The target was a DUF3791 domain-containing protein from Clostridia, possibly a single domain of a longer chain. Its site was a largely helical surface with adjoining loops, mixing greasy, polar and charged side chains.

Target sequence: MTANPVLLQKKYARIVERFSERQKLSLNDALDCFYHSVTYRLISERVSNLHCMSDEYLMEELISEYDGKI

The binder was an antibody Fv, which began as: VH: EVQLVESGGSVVQPGRALRLSCAASGITLDDYMMYWVRQAPGKGLEWLGYIYDKIDLKYYADSVKGRFTISRDNSKNTLYLQMNSLRIEDTAVYYCAKLAESDDSPSGAIDVWGQGTTVTVSS VL: QSVLTQPRSVSGSPGQSVTISCTGTSSDVRRMGPISWYQQHPGKAPKFMIYDVSKRASGVPDRFSGSKSGNTASLIISGLQAEDEADYYCSSAGPLLRQVFGGGTQLTVL

Structure prediction before any mutation:
């Protein structure tokens, strides 16, 4: 998967939308959660090519992180 | 050529502290996520935690959280494991390890291991 | 938490093939991340063999291969040689890259 900035932003949007639906959050709350998450920070740093993982995998990572905060 | 060399392993009594070092060559440590892994005699590999300086991130396994601390000294290109309140079950060979980086695919793999340093905790 | 289960031991004769399995289980709704494999001879550090399920690390012979089906990854070693006698560990990138190791499999040749 290419690290194209436009494709990554579209990928982030898909992850946030799925996270919003799964956790029953408003899109604004889901956006806030995602962009303040360690999950996002690791993806944006491309650690171990995490940006190449599926939307579903990364959404589940975000859920795991979110649940640990509660 | 990337090399990781651990040192500081010794025999200590329970309740004591010990600091392990991992000297790196061929890479700049602060560019990479670095792991500590241990292996008790006759047992499997156990992940202990990691440090990733670029975003000031540290995580620890539940078995050592609160007792062990990972740090680094960038001027010496050296990773440390501070072990406090040592227990008999902490007896193991301790490895430092580097998370692999690749542009080709997600890996989550450890590509470089040190040779290990032995810690023995006994009365 | 995530657990990776491996058989305790497997054996094969020189020239044959063996398969070492690595099956993921979870206490939460979670999927197995990228799988890697390590070889460890007695008294030595683990050696990086396979990553991302099926990709060989540099210098690893073609007779080592990996695959995954469902929640089970497999390391396949064909053309067994005496030097392949070692312990083999699978590992998965757990949440936030917190590594999980399988319990290890002792391979005996002959």
């Amino acid at each position: 998967m290419t690290a194209n900035p436009v494709l990554l932003q579209k990928k982030y949007a898909r992850i946030v939308e799925r996270f919003s639906e799964r956790q029953k959050l408003s899109l604004n709350d889901a956006l806030d959660c995602f962009y303040h998450s360690v999950t996002y920070r690791l993806i944006s740093e491309r650690v171990s090519n995490l940006h190449c993982m599926s939307d579903e995998y990364l959404m589940e990572e975000l859920i795991s992180e979110y649940d640990g905060k509660i | 050529e990337v090399q990781l060399v651990e040192s500081g392993g010794s025999v200590v009594q329970p309740g004591r502290a010990l600091r392990l070092s991992c000297a790196a060559s061929g890479i700049t440590l602060d560019d990479y996520m670095m792991y500590w892994v241990r292996q008790a005699p006759g047992k499997g590999l156990e992940w202990l935690g990691y440090i990733y300086d670029k975003i000031d991130l540290k995580y620890y396994a539940d078995s050592v959280k609160g007792r062990f601390t990972i740090s680094r000294d960038n001027s010496k290109n050296t990773l440390y494991l501070q072990m406090n309140s040592l227990r008999i079950e902490d007896t193991a060979v301790y490895y430092c390890a580097k998370l692999a980086e690749s542009d080709d695919s997600p890996s989550g793999a450890i590509d470089v291991w040190g040779q290990g340093t032995t810690v023995t905790v006994s009365s | 938490q995530s657990v990776l289960t491996q058989p305790r031991s497997v054996s094969g004769s020189p020239g044959q093939s063996v398969t070492i399995s690595c099956t993921g289980t979870s206490s939460d709704v979670r999927r197995m991340g990228p799988i890697s494999w390590y070889q460890q001879h007695p008294g030595k550090a683990p050696k990086f063999m396979i990553y991302d399920v099926s990709k060989r690390a540099s210098g690893v012979p073609d007779r080592f291969s990996g695959s995954k089906s469902g929640n089970t990854a497999s390391l396949i070693i064909s053309g067994l040689q005496a030097e392949d006698e070692a312990d083999y560990y699978c590992s998965s990138a757990g949440p936030l890259l917190r590594q999980v190791f399988g319990g290890g499999t002792q391979l005996t040749v002959l």

Numbering runs sequentially along each chain. Binder residues are labelled heavy or light, and all others belong to the target. Every structure and binding effect here came from computation rather than measurement.

The first candidate carried heavy Tyr50→Arg, replacing a CDR-H2 ring that only grazed Leu42. Taken alone, this variant was predicted to bind far less tightly than the starting design. It found no reliable binding orientation, perhaps because a charge was unwelcome beside a greasy leucine.

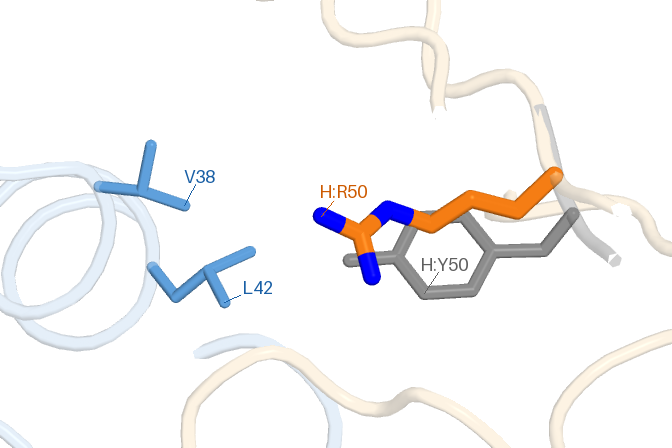
Heavy Tyr50→Arg near Val38 and Leu42, with the old side chain gray, the new one orange and target residues blue. Only one of the repeated predictions is pictured each time, with dashes for its possible hydrogen bonds; only those that persist from model to model count as bonds in the text.

The next paired heavy Leu99→Phe with light Ala93→Leu. The leucine had rested against Ser48, while the alanine had brushed Tyr57. Relative to the starting design, the pair was expected to bind much worse. The complex could not be modelled with confidence. Both side chains grew, so crowding was plausible, though neither could be singled out.

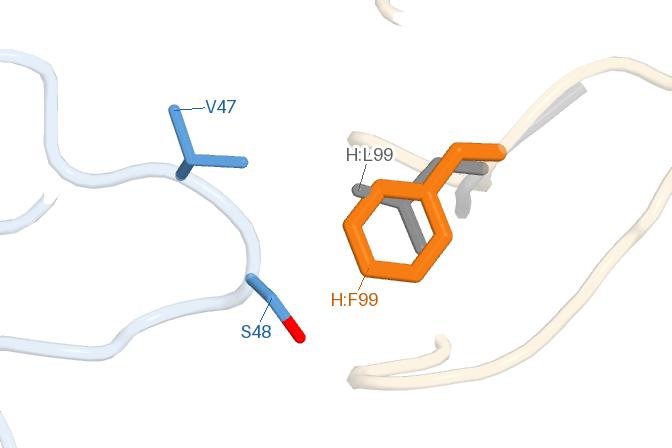
Heavy Leu99→Phe beside Val47 and Ser48.

Heavy Tyr52→Gly removed a ring that lay against Glu45 and Val47. Binding-wise, the modelled variant was severely impaired. No dependable placement emerged, suggesting that the ring supplied a surface that glycine, with no side chain, could not replace.

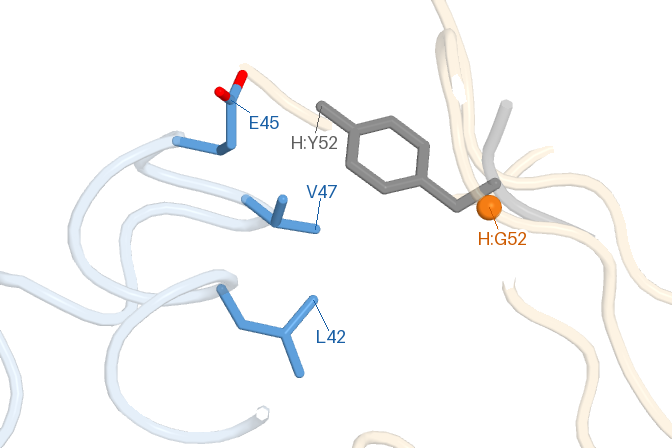
Heavy Tyr52→Gly, laid onto the earlier design's pose, with Leu42, Glu45 and Val47.

Heavy Ser107→Thr altered a CDR-H3 residue that hydrogen-bonded to Ser48, including backbone to backbone. Edited this way, the binder was predicted to hold the target more strongly. Threonine kept a hydrogen bond to Ser48, although the backbone pairing was no longer seen. The contacts did not explain the gain, but a branched side chain may have steadied the loop while preserving the hydroxyl. This became the best design so far.

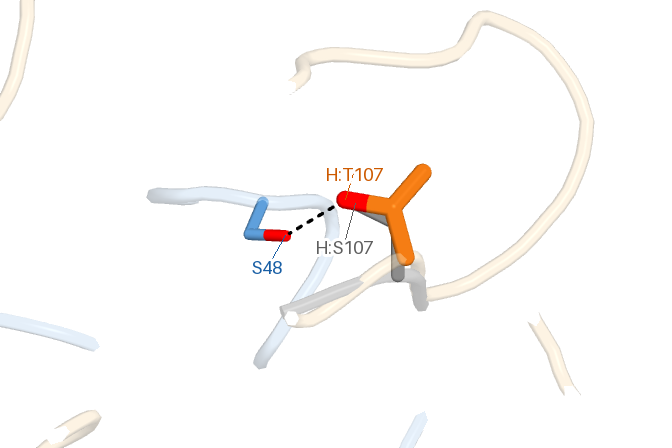
Heavy Ser107→Thr beside Ser48.

On that background came heavy Leu57→Ala with light Leu97→Asn. The heavy-chain leucine had covered Val38 and Leu42, and the light-chain one had met Val47. Taken together, the substitutions were predicted to leave a far looser binder than the best design so far. Its placement was uncertain, probably because shrinking one leucine and making the other polar stripped away too much hydrophobic contact.

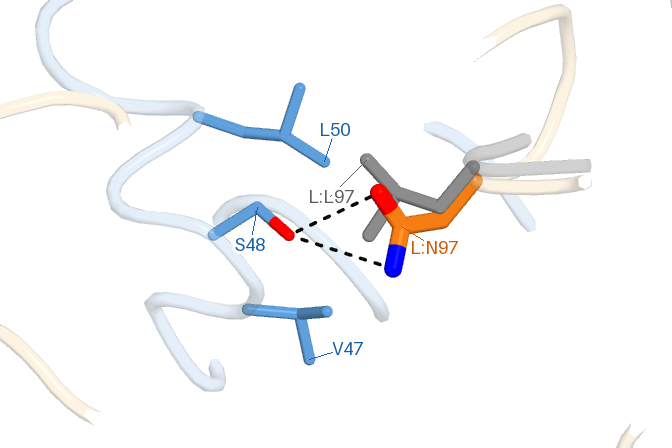
Light Leu97→Asn near Val47, Ser48 and Leu50.

Heavy Tyr50→Arg was then tried on the threonine-bearing design, where the ring still just reached Leu42. Against that design, its computed binding was much worse. Arginine found no lasting partner, and heavy Ile55 lost its contacts with Glu45 and the hydrogen bond to Arg41. Light Arg30 gained a salt bridge to Glu60 but also approached the like-charged Arg22. The tyrosine may have been supporting its neighbours more than touching the target.

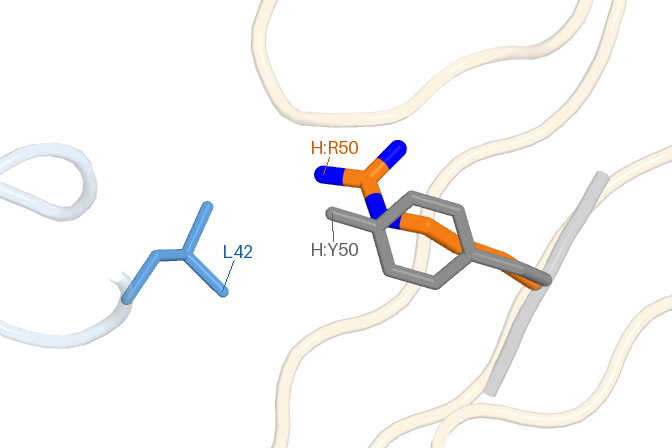
Heavy Tyr50→Arg next to Leu42.

Heavy Leu99→Pro changed the CDR-H3 leucine that leaned on Ser48. In binding terms, the variant was predicted to be badly impaired. Proline hardly reached Ser48, and both heavy Glu101 and heavy Gly108 lost their hydrogen bonds to that serine. Leucine's shape probably helped hold the loop in register.

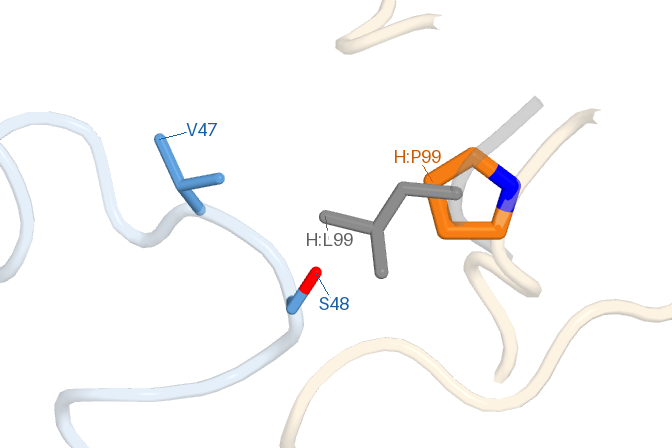
Heavy Leu99→Pro with Val47 and Ser48.

Another candidate combined heavy Tyr52→Phe, at the ring touching Glu45 and Val47, with light Arg98→Ile, where the arginine skimmed Ile70. So edited, the binder was expected to bind about as strongly as the best design so far, which stayed in place. Phenylalanine retained Val47 but not Glu45, and isoleucine remained marginal at Ile70. The tyrosine's hydroxyl therefore seemed dispensable.

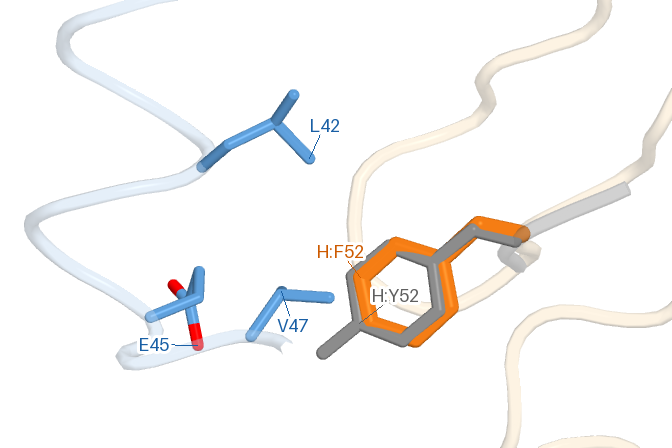
Heavy Tyr52→Phe among Leu42, Glu45 and Val47.

Heavy Ser105→Thr came with light Arg98→Met. The serine's backbone had hydrogen-bonded to Asn49, and the arginine had scarcely met Ile70. Taken as a pair, they gave roughly the same predicted affinity and were not kept. Threonine preserved the bond, as a backbone interaction would allow, and methionine settled against Ile70 without evident benefit.

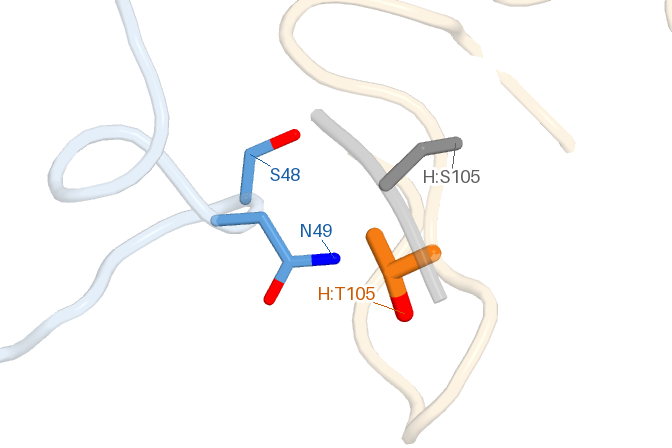
Heavy Ser105→Thr near Ser48 and Asn49, with the old binder laid onto the new pose.

Next were heavy Ile55→Val and heavy Leu99→Thr. The isoleucine had nestled against Arg41, Leu42 and Glu45, with a backbone hydrogen bond to Arg41, while the leucine had touched Ser48. Relative to the best design so far, modelled binding was far worse. Valine touched Glu45 and Val47 but lost Arg41 and Leu42, and threonine made no persistent contact. Heavy Glu101 and heavy Gly108 again lost their bonds to Ser48. Either shortened side chain could have been responsible.

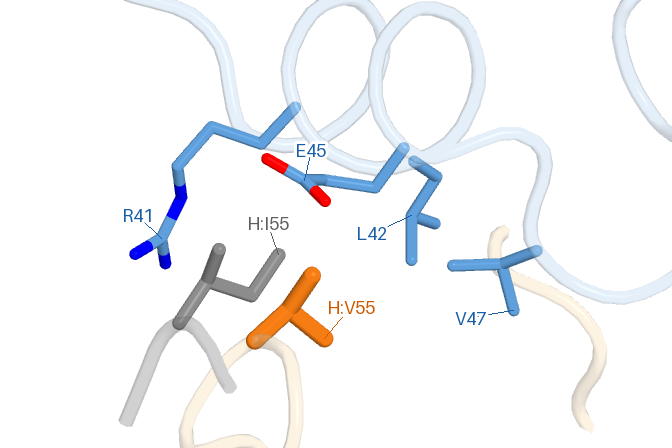
Heavy Ile55→Val with Arg41, Leu42, Glu45 and Val47.

Heavy Met33→Phe accompanied heavy Tyr59→Leu. The methionine had sat at the fringe of Leu42 and Val47, and the tyrosine had lain against Ile70. Binding-wise, this candidate was computed to be greatly impaired. Phenylalanine made fuller contact with both its neighbours, but leucine failed to hold Ile70, and heavy Glu101 lost its bond to Ser48. The added contact apparently did not offset the losses, or the new ring itself disturbed the fit.

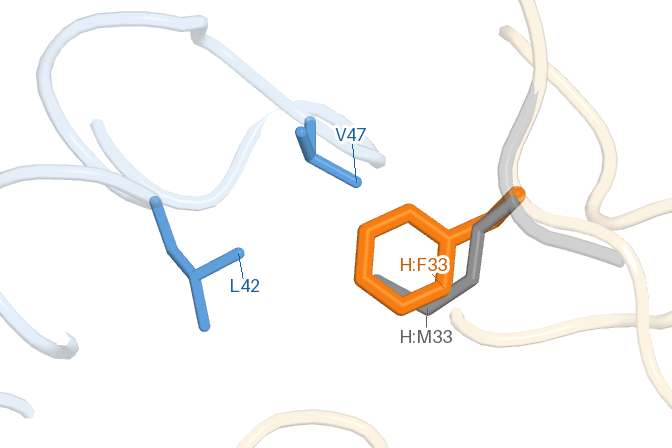
Heavy Met33→Phe facing Leu42 and Val47.

Heavy Asp104→Ser replaced an acid in glancing contact with Asn49. With this substitution, the binder was predicted to bind about as strongly as before, and it was not carried forward. Serine was equally peripheral, so the charge probably mattered little. Heavy Glu101 lost its bond to Ser48 here too, suggesting that this loss alone need not be costly.

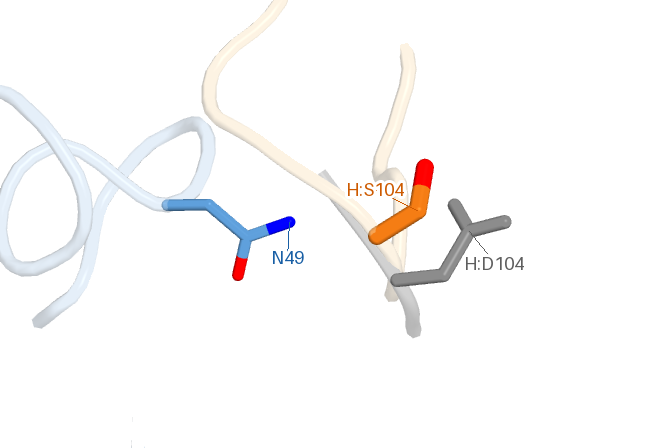
Heavy Asp104→Ser near Asn49.

Heavy Tyr52→Lys returned to the ring resting on Glu45 and Val47. On its own, it was expected to give a far less tight complex than the best design so far. Lysine only brushed Val47 and formed no salt bridge with Glu45. Opposite charges did not guarantee a pairing, and the position seemed to want a broad aromatic face.

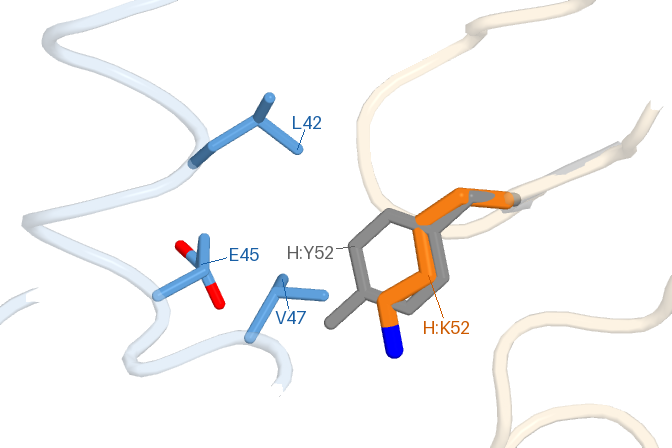
Heavy Tyr52→Lys with Leu42, Glu45 and Val47.

Heavy Ile55→Ala was combined with light Leu97→Val, trimming one residue that touched Arg41, Leu42 and Glu45 and another that touched Val47. Compared with the best design so far, predicted binding was much worse. Alanine kept only the backbone bond to Arg41, whereas valine still reached Val47. The lost isoleucine surface was the likelier cause, though it was not tested separately.

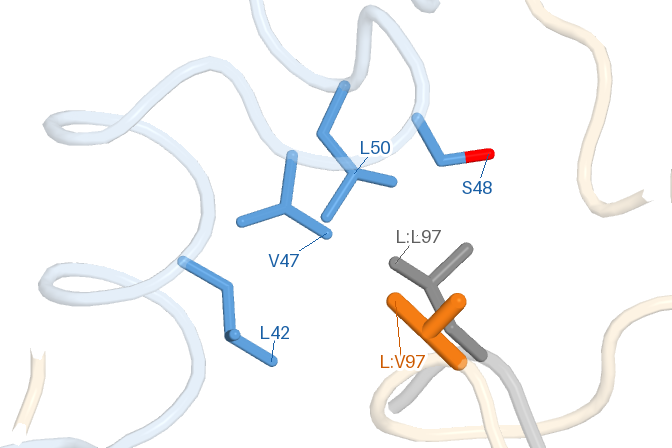
Light Leu97→Val amid Leu42, Val47, Ser48 and Leu50.

In CDR-L3, light Pro95→Asn came with light Leu96→His. The proline had touched Ile70. The leucine had contacted Val38, Thr39, Leu42 and Ile70, with its backbone hydrogen-bonded to Glu61. For binding, the modelled variant was improved, and it became the best design so far. Asparagine kept Ile70 and added a backbone bond to Glu61, possible because it has the amide hydrogen that proline lacks. Histidine retained the greasy contacts and the Glu61 bond while hydrogen-bonding to Thr39 and Glu65. Its polar ring plausibly suited this border between oily and polar surface, but the credit belonged to the pair.

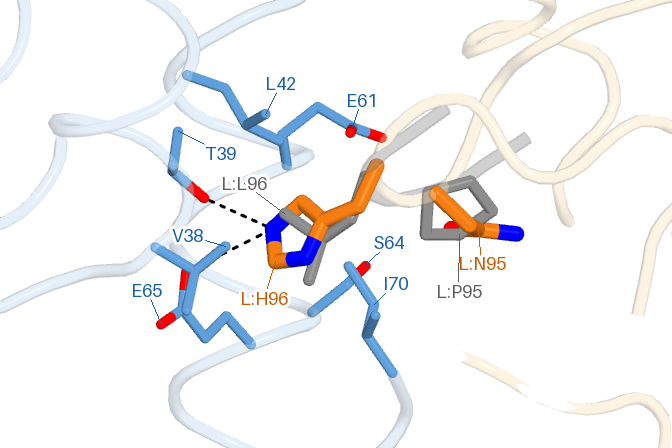
Light Leu96→His and light Pro95→Asn with Val38, Thr39, Leu42, Glu61, Glu65 and Ile70.

Onto that design went heavy Asp103→Pro and light Met32→Phe, whose original residues had lightly touched Asn49 and Tyr57, respectively. Edited in this way, the binder was predicted to bind more strongly, and both substitutions were kept. Proline's backbone hydrogen-bonded to Asn49, while phenylalanine had no consistent target partner. Heavy Thr107 now bonded to the backbones of Ser48 and Asn49, and heavy Glu101 reached Val47, although heavy Pro106 left Cys52 and Met53. Proline may have favored a better-fitting CDR-H3 shape, but its effect was not isolated.

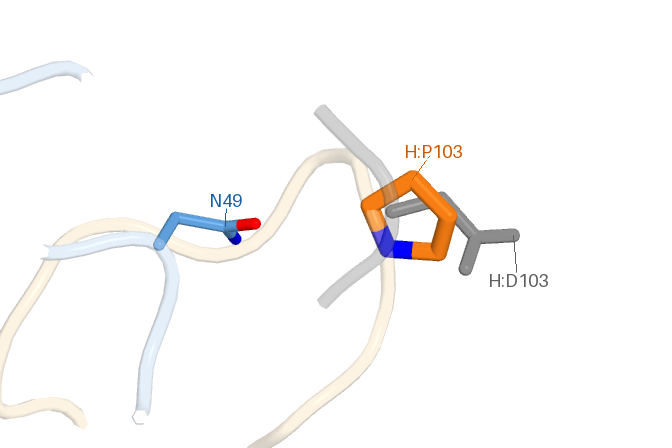
Heavy Asp103→Pro beside Asn49.

Heavy Tyr52→Asn was paired with heavy Ile55→Thr. The ring had been resting on Val47, and the isoleucine on Arg41, Leu42 and Glu45. Together they were computed to bind far less tightly than the best design so far. Asparagine still met Val47, and threonine kept Glu45 and the backbone bond to Arg41 but lost Leu42. Heavy Tyr59 also left Ile70, and heavy Pro103 lost its bond to Asn49. Small polar groups probably covered this patch poorly.

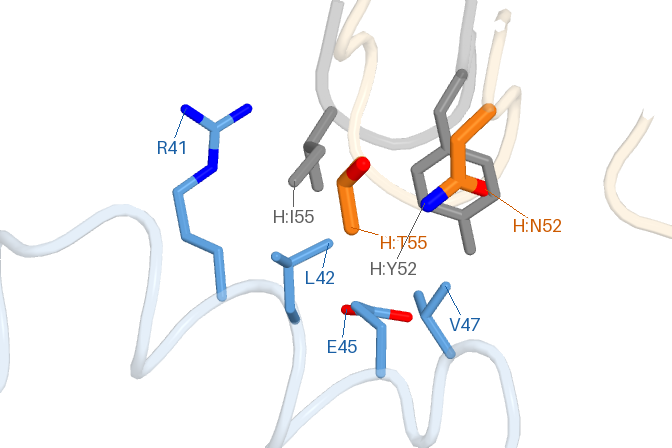
Heavy Ile55→Thr and heavy Tyr52→Asn with Arg41, Leu42, Glu45 and Val47.

The best design overall carried heavy Asp103→Pro and Ser107→Thr, along with light Met32→Phe, Pro95→Asn and Leu96→His. It had a confidently modelled interface and was predicted to bind far better than the start.

Final sequence: VH: EVQLVESGGSVVQPGRALRLSCAASGITLDDYMMYWVRQAPGKGLEWLGYIYDKIDLKYYADSVKGRFTISRDNSKNTLYLQMNSLRIEDTAVYYCAKLAESPDSPTGAIDVWGQGTTVTVSS VL: QSVLTQPRSVSGSPGQSVTISCTGTSSDVRRFGPISWYQQHPGKAPKFMIYDVSKRASGVPDRFSGSKSGNTASLIISGLQAEDEADYYCSSAGNHLRQVFGGGTQLTVL

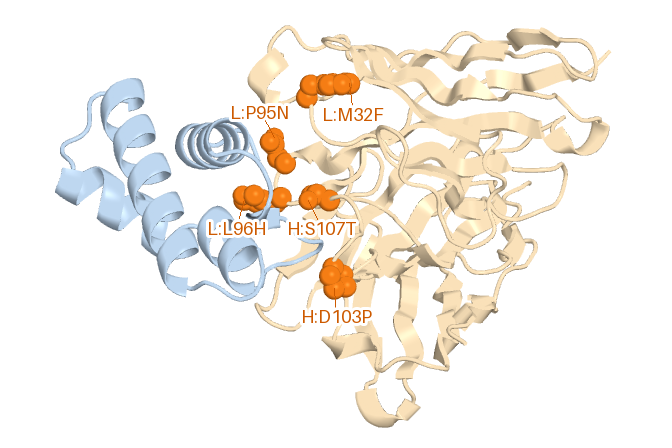
The final complex, with the target pale blue, the binder pale orange and side chains that differ from the start as orange spheres.

For this target, the predictions favored substantial hydrophobic cover over Val38, Leu42 and Val47. That meant an aromatic ring at heavy 52 and, judging from paired substitutions, isoleucine at heavy 55 and leucines at heavy 57 and light 97. Along Ser48 and Asn49, they favored a CDR-H3 rich in backbone hydrogen bonds, with leucine at heavy 99, threonine at heavy 107, and proline at heavy 103 alongside phenylalanine at light 32. Near Thr39, Glu61 and Glu65, they preferred the hydrogen-bonding pair of asparagine and histidine at light 95 and 96. Heavy 104, heavy 105 and light 98 tolerated the changes tried. The changes to avoid were positive charge at heavy 50 or 52, loss of leucine at heavy 99, and smaller side chains over the hydrophobic patch.